# Substitutions in an antibody Fv directed at the hydrogenase assembly chaperone HypC/HupF

Target, bacterial HypC/HupF: MCLGVPLKIVEIKEGNIAIVDMGGSTLEISTIFTPEVKVGDYVLVHAGFSISILSNEEAEEIISALEELEK

Starting Fv: VH: QVQLVQSGAEVKKPGASVKVSCKASGYTFTDGTIHWVRQAPGQGLEWIGYIVTHSGNTYYNQKFKNRVTMTRDTSTSTAYMELSRLRSEDTAVYYCARGSGRDIGGSSPMSIWGQGTTLTVSS VL: DIQMTQSPSSLSASVGDRVTITCKASQSVSFIDLNLLNWYQQKPGKAPKLLIYAASTLQSGVPSRFSGSGSGTDFTLTISPVQAEDFATYYCQQVLNYPLTFGAGTKLELK

Backbone model:
């Protein structure tokens, strides 16, 4: 079961900190568990931490599924 | 096939330095981390640190911080660990291992390991 | 640092037995509902092999006779039934806090 929300990294900061896009706003998260994240990656975010890095395919599937629920 | 191939055994005197290499193949080297772990004869496993291969960012176990340097060369898909001011208690097998954040729990599960490099430090 | 205590340090078993190995952390290694604990198998002269991550998730290619459970500070690895190829040393590893730390190992020997 997915434990997090898929969000896109838009900025990497020092100290294992990143900024993710929340569709018009941003959120600061910790990347201490996924220190290799890059700008443009989708990550699963739980309790303010990235806990997994999604493949492009996984991210597209989750985003597509979420878009279907909004219809 | 995903693999990590390490450089050969080393014999050093106290006070010297050693640089161990870890060449990756079968995956995109700039995705993930390379961890370094050592094992003294008859002993358990000790984590030394990691390097993020795309950025070169490192995190060292504080025990080794003043003596260890981890680097990588993305053009050759190779990670390196250098340990300086060697002591007899640094005698161990040194492993590199790949971490990737695709698994739940982040990039710390070390799913692919090199074969190990034996370091002997003796006078 | 989080200390990991494994017990027993060694045990003997026969093929077909059920074996339980315990790992205790000096402080919780759970992050909410994630248990940041891995298990590795190591045979003499070989690199460790990842068996289980997140306390209970089997690594790809690991037989289902291996299972992990626990949370907080108390974790177990269960092998049932033990096979001839399972005689090895087993290590737990916490990955919540740096430095990442391993238990001292549990050697499983043929009775």
């Amino acid at each position: 079961m997915c434990l997090g929300v898929p969000l896109k990294i838009v900025e990497i900061k020092e100290g294992n900190i990143a900024i993710v896009d929340m569709g018009g706003s941003t959120l600061e998260i910790s990347t201490i568990f996924t220190p290799e994240v890059k700008v443009g990656d989708y990550v699963l975010v739980h309790a303010g931490f990235s806990i997994s890095i999604l493949s492009n395919e996984e991210a597209e599937e989750i985003i597509s599924a979420l878009e279907e629920l909004e219809k | 096939q995903v693999q990590l191939v390490q450089s050969g055994a080393e014999v050093k005197k106290p006070g010297a330095s050693v640089k161990v290499s870890c060449k990756a193949s079968g995956y995109t080297f700039t995705d993930g981390t390379i961890h370094w772990v050592r094992q003294a004869p008859g002993q358990g496993l000790e984590w030394i640190g990691y390097i993020v291969t795309h950025s070169g960012n490192t995190y060292y176990n504080q025990k080794f911080k003043n003596r260890v340097t981890m680097t990588r060369d993305t053009s050759t898909s190779t990670a390196y660990m250098e340990l300086s001011r060697l002591r007899s208690e640094d005698t161990a097998v040194y492993y590199c291992a790949r971490g990737s954040g695709r698994d739940i729990g982040g990039s710390s599960p070390m799913s692919i390991w090199g074969q190990g490099t034996t370091l002997t430090v003796s006078s | 640092d989080i200390q990991m205590t494994q017990s027993p340090s060694s045990l003997s078993a026969s093929v077909g037995d059920r074996v339980t190995i315990t790992c205790k952390a000096s402080q919780s290694v759970s992050f909410i509902d994630l248990n940041l604990l891995n298990w590795y198998q190591q045979k003499p002269g070989k690199a460790p092999k990842l068996l289980i991550y997140a306390a209970s998730t089997l690594q790809s290619g690991v037989p289902s006779r291996f299972s992990g459970s626990g949370s907080g500070t108390d974790f177990t690895l269960t092998i049932s039934p033990v096979q001839a190829e399972d005689f090895a040393t087993y290590y737990c590893q916490q990955v919540l806090n740096y430095p990442l730390t391993f238990g001292a190992g549990t050697k499983l020997e043929l009775k």

The modelled site comprised a target loop running from Ile32 to Lys38 and a strand region bearing His46, Phe49 and Ile51 to Ile53. CDR-H3 hydrogen-bonded to both, largely through its backbone. CDR-H2 covered target Pro35 and Glu36, VH Asp31 formed a salt bridge with target Lys38, and nonpolar VL side chains met target Phe33, His46, Phe49 and Ile51.

All structures and binding outcomes described here were computed, not measured. Binder residues are marked VH or VL and numbered sequentially along each chain.

## VH Arg102→Pro

Predicted binding for VH Arg102→Pro was weaker than for the starting design. The backbone of this CDR-H3 arginine had hydrogen-bonded to target Ser52, whereas the mutant could not be placed reliably. Proline lacks an amide hydrogen and restricts backbone angles, either of which could have disturbed the loop.

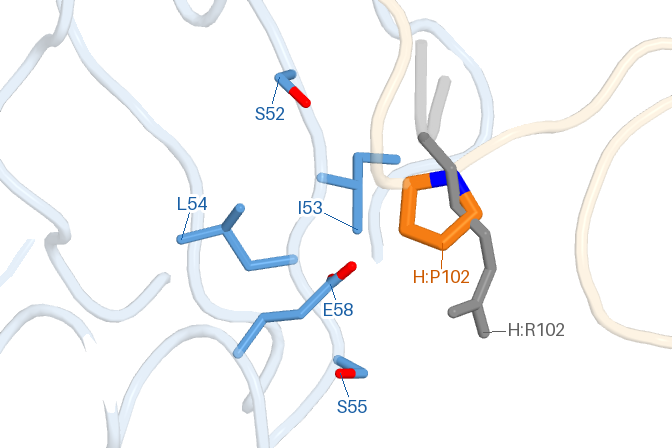
VH Arg102→Pro near target Ser52 to Ser55, with the old side chain in gray, the new one in orange and target residues in blue. In every panel, a dashed line is a polar contact in that particular model; a bond that most other predictions lack is treated as absent in the text.

## VH Val52→Glu/Asp103→Lys

Following VH Val52→Glu/Asp103→Lys, the Fv was predicted to bind far more weakly. VH Val52 in CDR-H2 had rested against target Pro35 and Glu36, while VH Asp103 in CDR-H3 had only grazed target Ile51 and Ser52. No dependable complex emerged. Replacing a nonpolar contact with a carboxylate beside target Glu36 was a plausible cause, although neither substitution was tested alone.

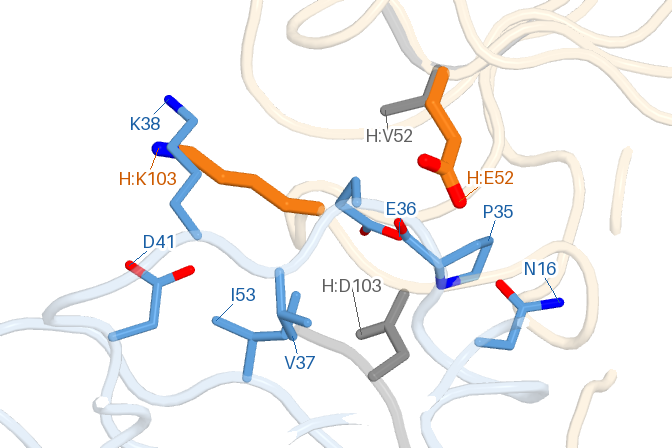
VH Val52→Glu/Asp103→Lys overlaid on the earlier pose, with target Pro35, Glu36, Lys38 and Ile53.

## VH Arg102→His/Ile104→Val

With VH Arg102→His/Ile104→Val introduced, computed affinity held steady. In place of the arginine's backbone bond to target Ser52, the histidine lay against target Ile53 and hydrogen-bonded to its backbone. The smaller valine kept marginal contact with target Ile51 and Ser52 but no longer reached Leu44. These CDR-H3 changes may have offset each other, and the pair was not carried forward.

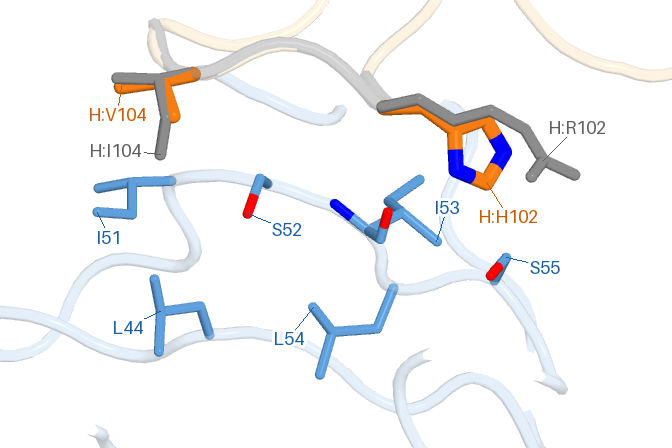
VH Arg102→His/Ile104→Val with target Leu44 and Ile51 to Ser55.

## VH Gly32→Arg

For the VH Gly32→Arg mutant, modelled binding strength shrank sharply. This CDR-H1 glycine had just reached target Glu36, and with arginine the binding geometry became uncertain. A positive charge might seem suited to a neighbouring glutamate, but there was probably too little room for so long a side chain.

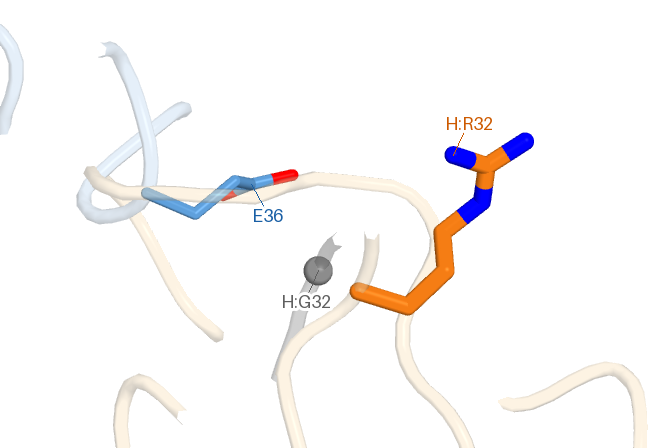
VH Gly32→Arg overlaid on the earlier pose, beside target Glu36.

## VH Ser100→Glu

For VH Ser100→Glu, binding was expected to fall steeply. The CDR-H3 serine had made only slight contact with target Glu36, and the mutant gave no trustworthy arrangement to inspect. Glutamate would have added both bulk and negative charge near that acidic residue, suggesting crowding, repulsion or both.

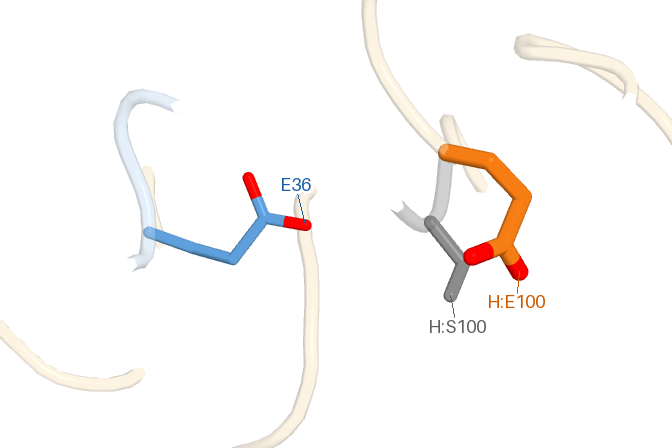
VH Ser100→Glu overlaid on the earlier pose, beside target Glu36.

## VH Thr33→Val

The predicted outcome of VH Thr33→Val was a gain in binding, and this mutant became the best design so far. Both residues at this CDR-H1 position brushed target Pro35 and Glu36, so the contacts did not explain the gain. Exchanging a hydroxyl for a methyl group preserves the branched shape and may have suited the surroundings of the proline ring.

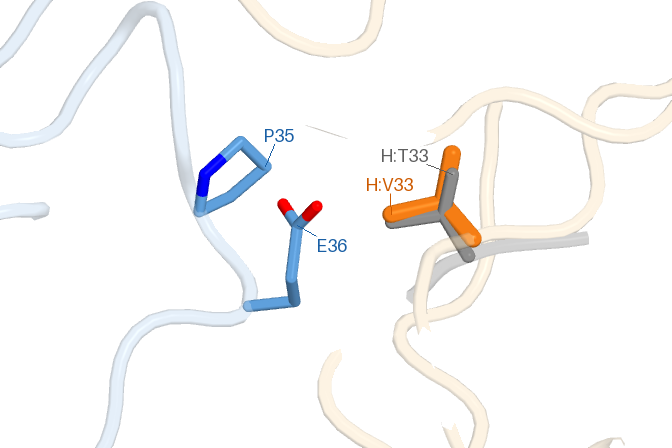
VH Thr33→Val beside target Pro35 and Glu36.

## VH Ser107→Gln

Against the best design so far, VH Ser107→Gln was far weaker in predicted binding. The CDR-H3 serine had hydrogen-bonded to the backbone of target Phe33 through both its own backbone and its hydroxyl. The mutant had no well-defined position on the target. Glutamine is also polar, but was probably too long to reproduce this close arrangement.

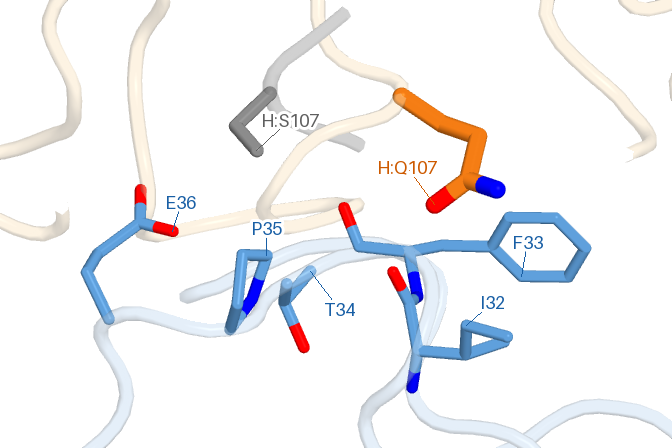
VH Ser107→Gln overlaid on the earlier pose, with target Ile32 to Glu36.

## VH Gly101→Pro

Following VH Gly101→Pro, the modelled Fv bound more weakly. The glycine backbone had linked CDR-H3 to target Glu36 and to the backbone of target Ile53. The mutant adopted a different pose, in which the proline merely grazed target Ser30. Its rigid ring and missing amide hydrogen were likely incompatible with the original hydrogen bonds.

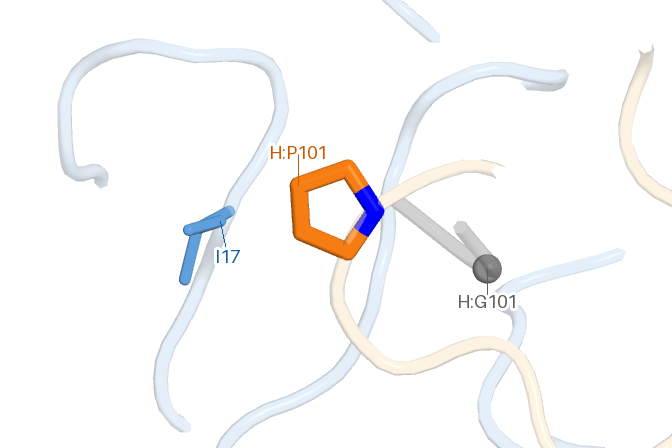
VH Gly101→Pro with the previous binder overlaid on the new pose, showing target Ile17.

## VL Tyr98→Gln

With VL Tyr98→Gln introduced, predicted affinity was essentially unchanged, and the substitution was not kept. The CDR-L3 tyrosine had leaned on target Ile32 and hydrogen-bonded to its backbone, whereas glutamine made no persistent contact. Those interactions therefore appeared to contribute little overall.

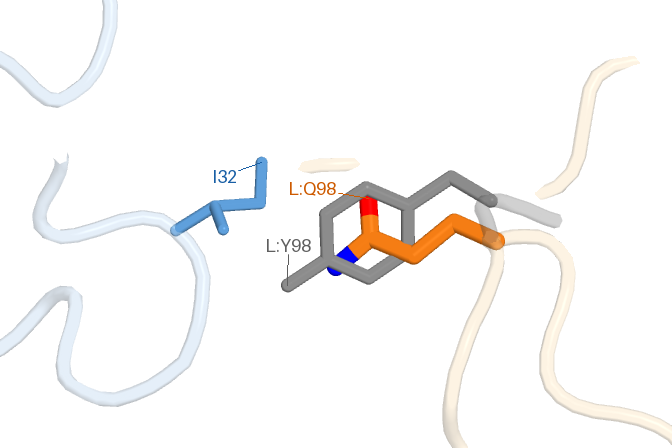
VL Tyr98→Gln beside target Ile32.

## VL Leu96→Gln

For the VL Leu96→Gln mutant, computed binding strength persisted at about the same level. Packing between this CDR-L3 position and target Phe33 dwindled to a light touch, while VH Ser107 gained a hydrogen bond to target Glu36. The new bond may have compensated for the lost nonpolar contact. Leucine was retained.

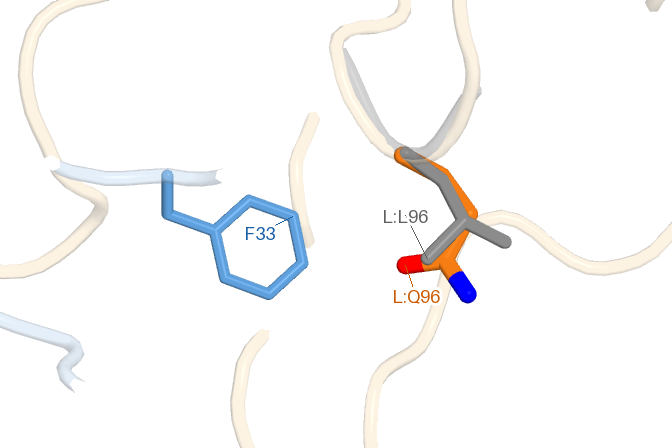
VL Leu96→Gln beside target Phe33.

## VH Tyr50→Phe

For VH Tyr50→Phe, binding was expected to rise, and the substitution joined VH Val33 in the best design so far. The CDR-H2 ring still lay against target Pro35 without its hydroxyl, but the pose shifted. VH Tyr59 gained packing and a hydrogen bond with target Asn16, and the VH Gly32 backbone bonded to target Glu36. Backbone bonds were lost from VH Gly101 to target Ile53 and from VH Gly105 and Gly106 to target Ile51. Removing the hydroxyl may have let CDR-H2 settle more favorably, outweighing those losses.

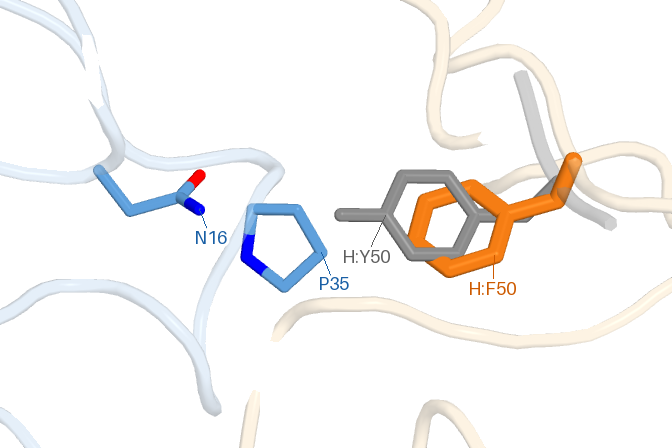
VH Tyr50→Phe with target Asn16 and Pro35.

## VH Asp103→Val/VL Ile32→Val

The computed outcome of VH Asp103→Val/VL Ile32→Val was a gain in binding, and both were carried forward. VH Asp103 had packed against target Ser52, whereas valine only skimmed target Ile51 and Ser52. In CDR-L1, VL Val32 preserved the contact with target His46.

The pose shifted again. VH Gly101 recovered its backbone bond to target Ile53, VH Val33 packed against target Glu36, and VH Ile104 reached target Leu3. Target Glu36 lost its bond to VH Gly32, its backbone-to-backbone bond with VH Gly101 and its packing with VH Arg102. The benefit may have come from this rearrangement, but could not be assigned to either substitution.

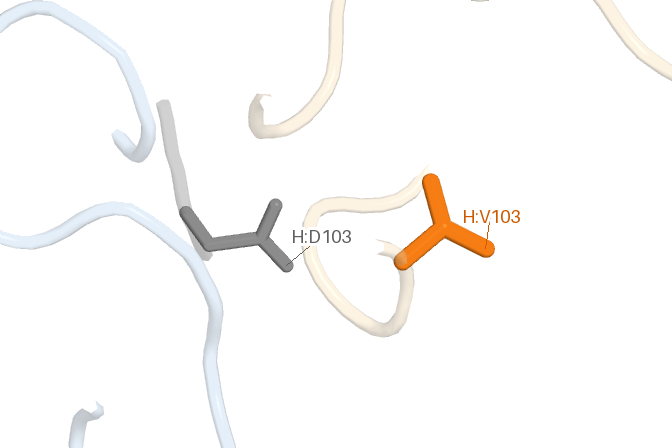
VH Asp103→Val with the previous binder overlaid on the new pose and no target residue near enough to draw.

## VH Tyr59→Phe/VL Asp33→Gly

Compared with the best design so far, VH Tyr59→Phe/VL Asp33→Gly was predicted to be a weaker binder. VH Tyr59 had hydrogen-bonded to target Asn16 and packed against it and Pro35, while VL Asp33 in CDR-L1 had hydrogen-bonded to target His46. Neither replacement held a steady contact. VL Val32 gained a backbone bond to target His46 and packing with target Ala47, apparently too little to compensate. The two losses were not tested separately.

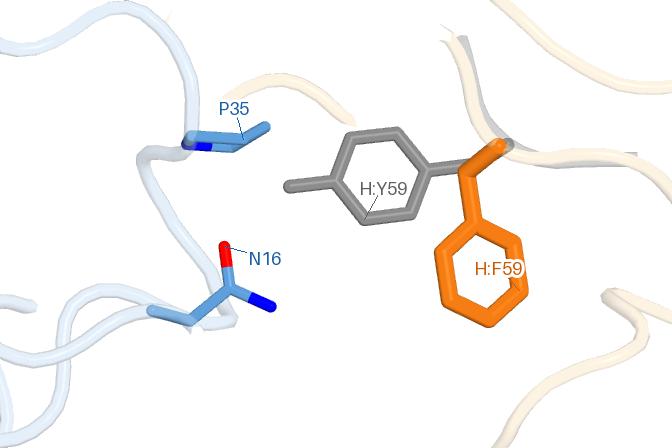
VH Tyr59→Phe with target Asn16 and Pro35.

## VH Val103→Asp/Gly105→Met

Following VH Val103→Asp/Gly105→Met, the Fv was expected to bind far more weakly. VH Val103 had lightly touched target Ile51 and Ser52, and VH Gly105 had shared a backbone hydrogen bond with target Ile51. The mutant could not be positioned with confidence. Because earlier designs had accommodated VH Asp103, methionine was the likelier source of so large a loss, although the reversion may have contributed.

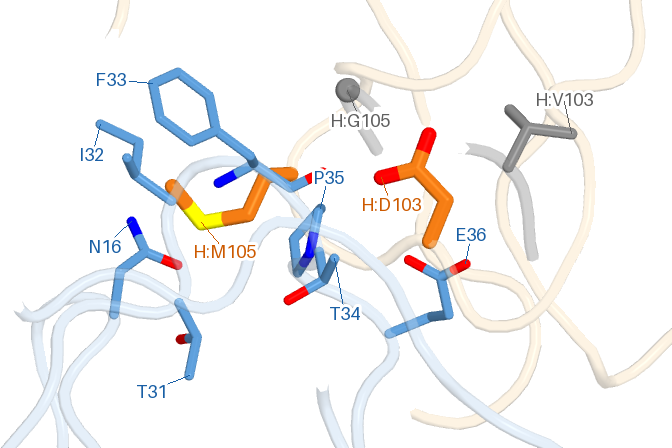
VH Val103→Asp/Gly105→Met overlaid on the earlier pose, with target Asn16 and Thr31 to Glu36.

## VH Arg102→Leu

With VH Arg102→Leu introduced, modelled affinity fell sharply. By this stage the arginine only grazed target Ile53, Leu54 and Ser55, and the mutant yielded no reliable complex, so the contacts did not account for the size of the loss. Proline had also been unfavorable, while histidine had been tolerated in a double mutant, suggesting a preference for a polar side chain.

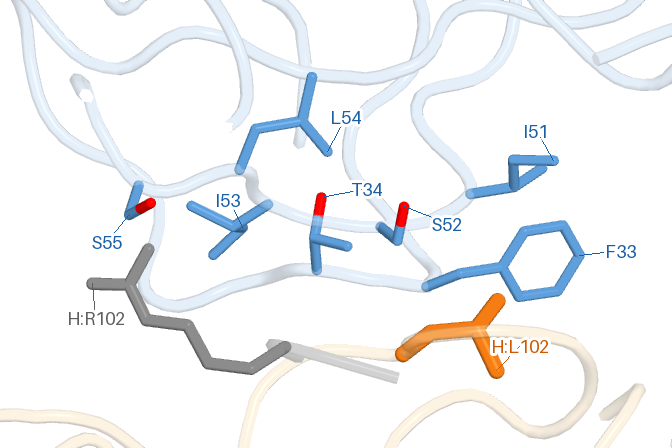
VH Arg102→Leu overlaid on the earlier pose, with target Phe33, Thr34 and Ile51 to Ser55.

## VH Gly32→Asp

For the VH Gly32→Asp mutant, predicted binding strength declined. Where glycine had made slight contact, aspartate placed a like charge near target Glu36. VH Ile104 also lost its packing with target Leu3, although the VH Thr30 backbone gained a bond to target Lys38. Repulsion probably contributed, but the larger loss with arginine suggested that size mattered here whatever the charge.

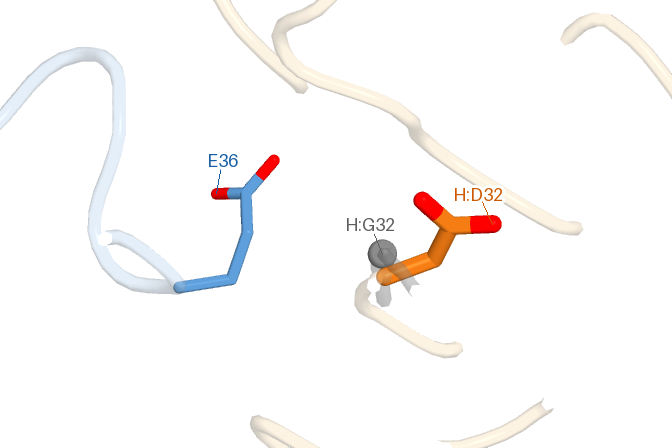
VH Gly32→Asp beside target Glu36.

## VL Leu34→Trp/Leu36→Met

For VL Leu34→Trp/Leu36→Met, the model indicated a large fall in binding. Tryptophan still met target Ile51 and methionine still met target Phe33, as the leucines had. Elsewhere, VL Asp33 lost its hydrogen bond to target His46, VL Phe31 its packing with target Ala47, and VH Ile104 its packing with target Leu3. The altered bulk and shape of CDR-L1 may have displaced these contacts, though the share of each substitution was unknown.

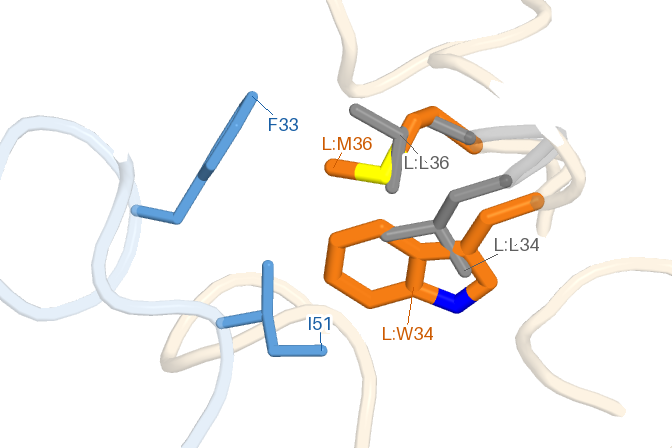
VL Leu34→Trp/Leu36→Met with target Phe33 and Ile51.

## VH Gly105→Phe/VL Val32→Lys

The predicted outcome of VH Gly105→Phe/VL Val32→Lys was a large loss of binding. The glycine had bonded to the backbone of target Ile51 and the valine had rested on target His46; no credible placement was obtained for the mutant. Phenylalanine could have crowded CDR-H3, and lysine put a charge in place of a nonpolar contact. As with the methionine mutant, the effect of replacing VH Gly105 was not isolated.

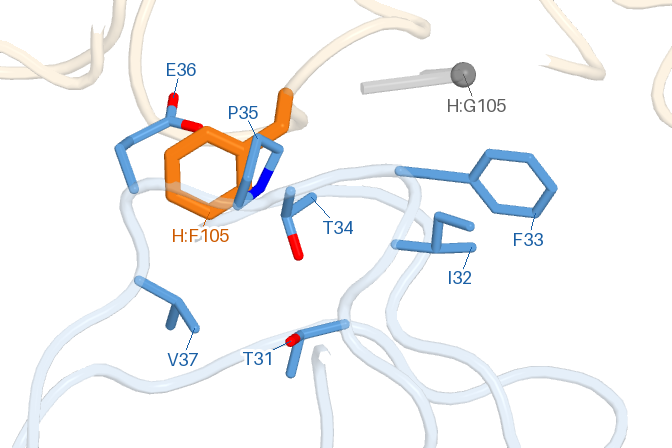
VH Gly105→Phe overlaid on the earlier pose, with target Thr31 to Val37.

## VH Thr33→Val/Tyr50→Phe/Asp103→Val with VL Ile32→Val

The best design overall carried these four substitutions. It was predicted to bind far more strongly than the starting Fv, and its interface was modelled with moderate confidence.

Final Fv: VH: QVQLVQSGAEVKKPGASVKVSCKASGYTFTDGVIHWVRQAPGQGLEWIGFIVTHSGNTYYNQKFKNRVTMTRDTSTSTAYMELSRLRSEDTAVYYCARGSGRVIGGSSPMSIWGQGTTLTVSS VL: DIQMTQSPSSLSASVGDRVTITCKASQSVSFVDLNLLNWYQQKPGKAPKLLIYAASTLQSGVPSRFSGSGSGTDFTLTISPVQAEDFATYYCQQVLNYPLTFGAGTKLELK

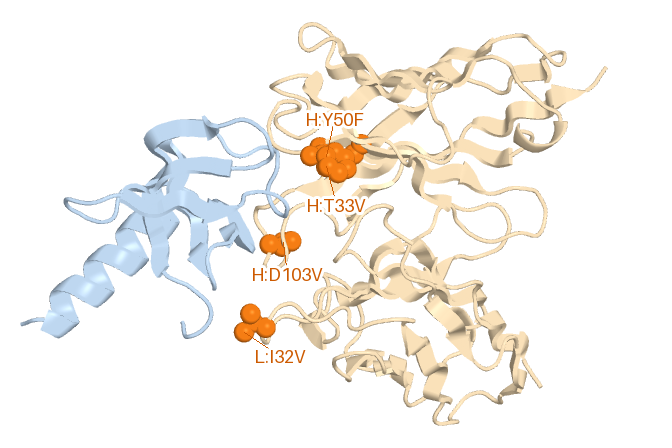
The whole final complex, with the target in pale blue, the Fv in pale orange and side chains that differ from the start as orange spheres.

## What the predictions favored against HypC/HupF

The predictions favored a CDR-H3 that bound through its backbone, with VH Gly101 meeting target Glu36 and Ile53, VH Gly105 and Gly106 meeting target Ile51, and VH Ser107 meeting target Phe33. Small residues appeared to suit these positions, and a polar one to suit VH 102.

Around target Pro35 and Glu36, the preferred surface was largely nonpolar: VH Val33, Phe50 and Val52, flanked by VH His54 and with glycine at VH 32. In CDR-L1, VL Phe31, Val32, Leu34 and Leu36 covered target Phe33, His46, Phe49 and Ile51. Paired mutants alone supported valine at VH 103 and VL 32, and the hydrogen-bonding side chains of VH Tyr59 and VL Asp33. VL 96 and 98 each tolerated glutamine.

The predictions argued against acidic residues near target Glu36, proline at VH 101 or 102, leucine at VH 102, and long side chains at VH 32, 100 and 107. Less certainly, they also disfavored added bulk at VH 105 and replacing the CDR-L1 leucines with larger or longer residues.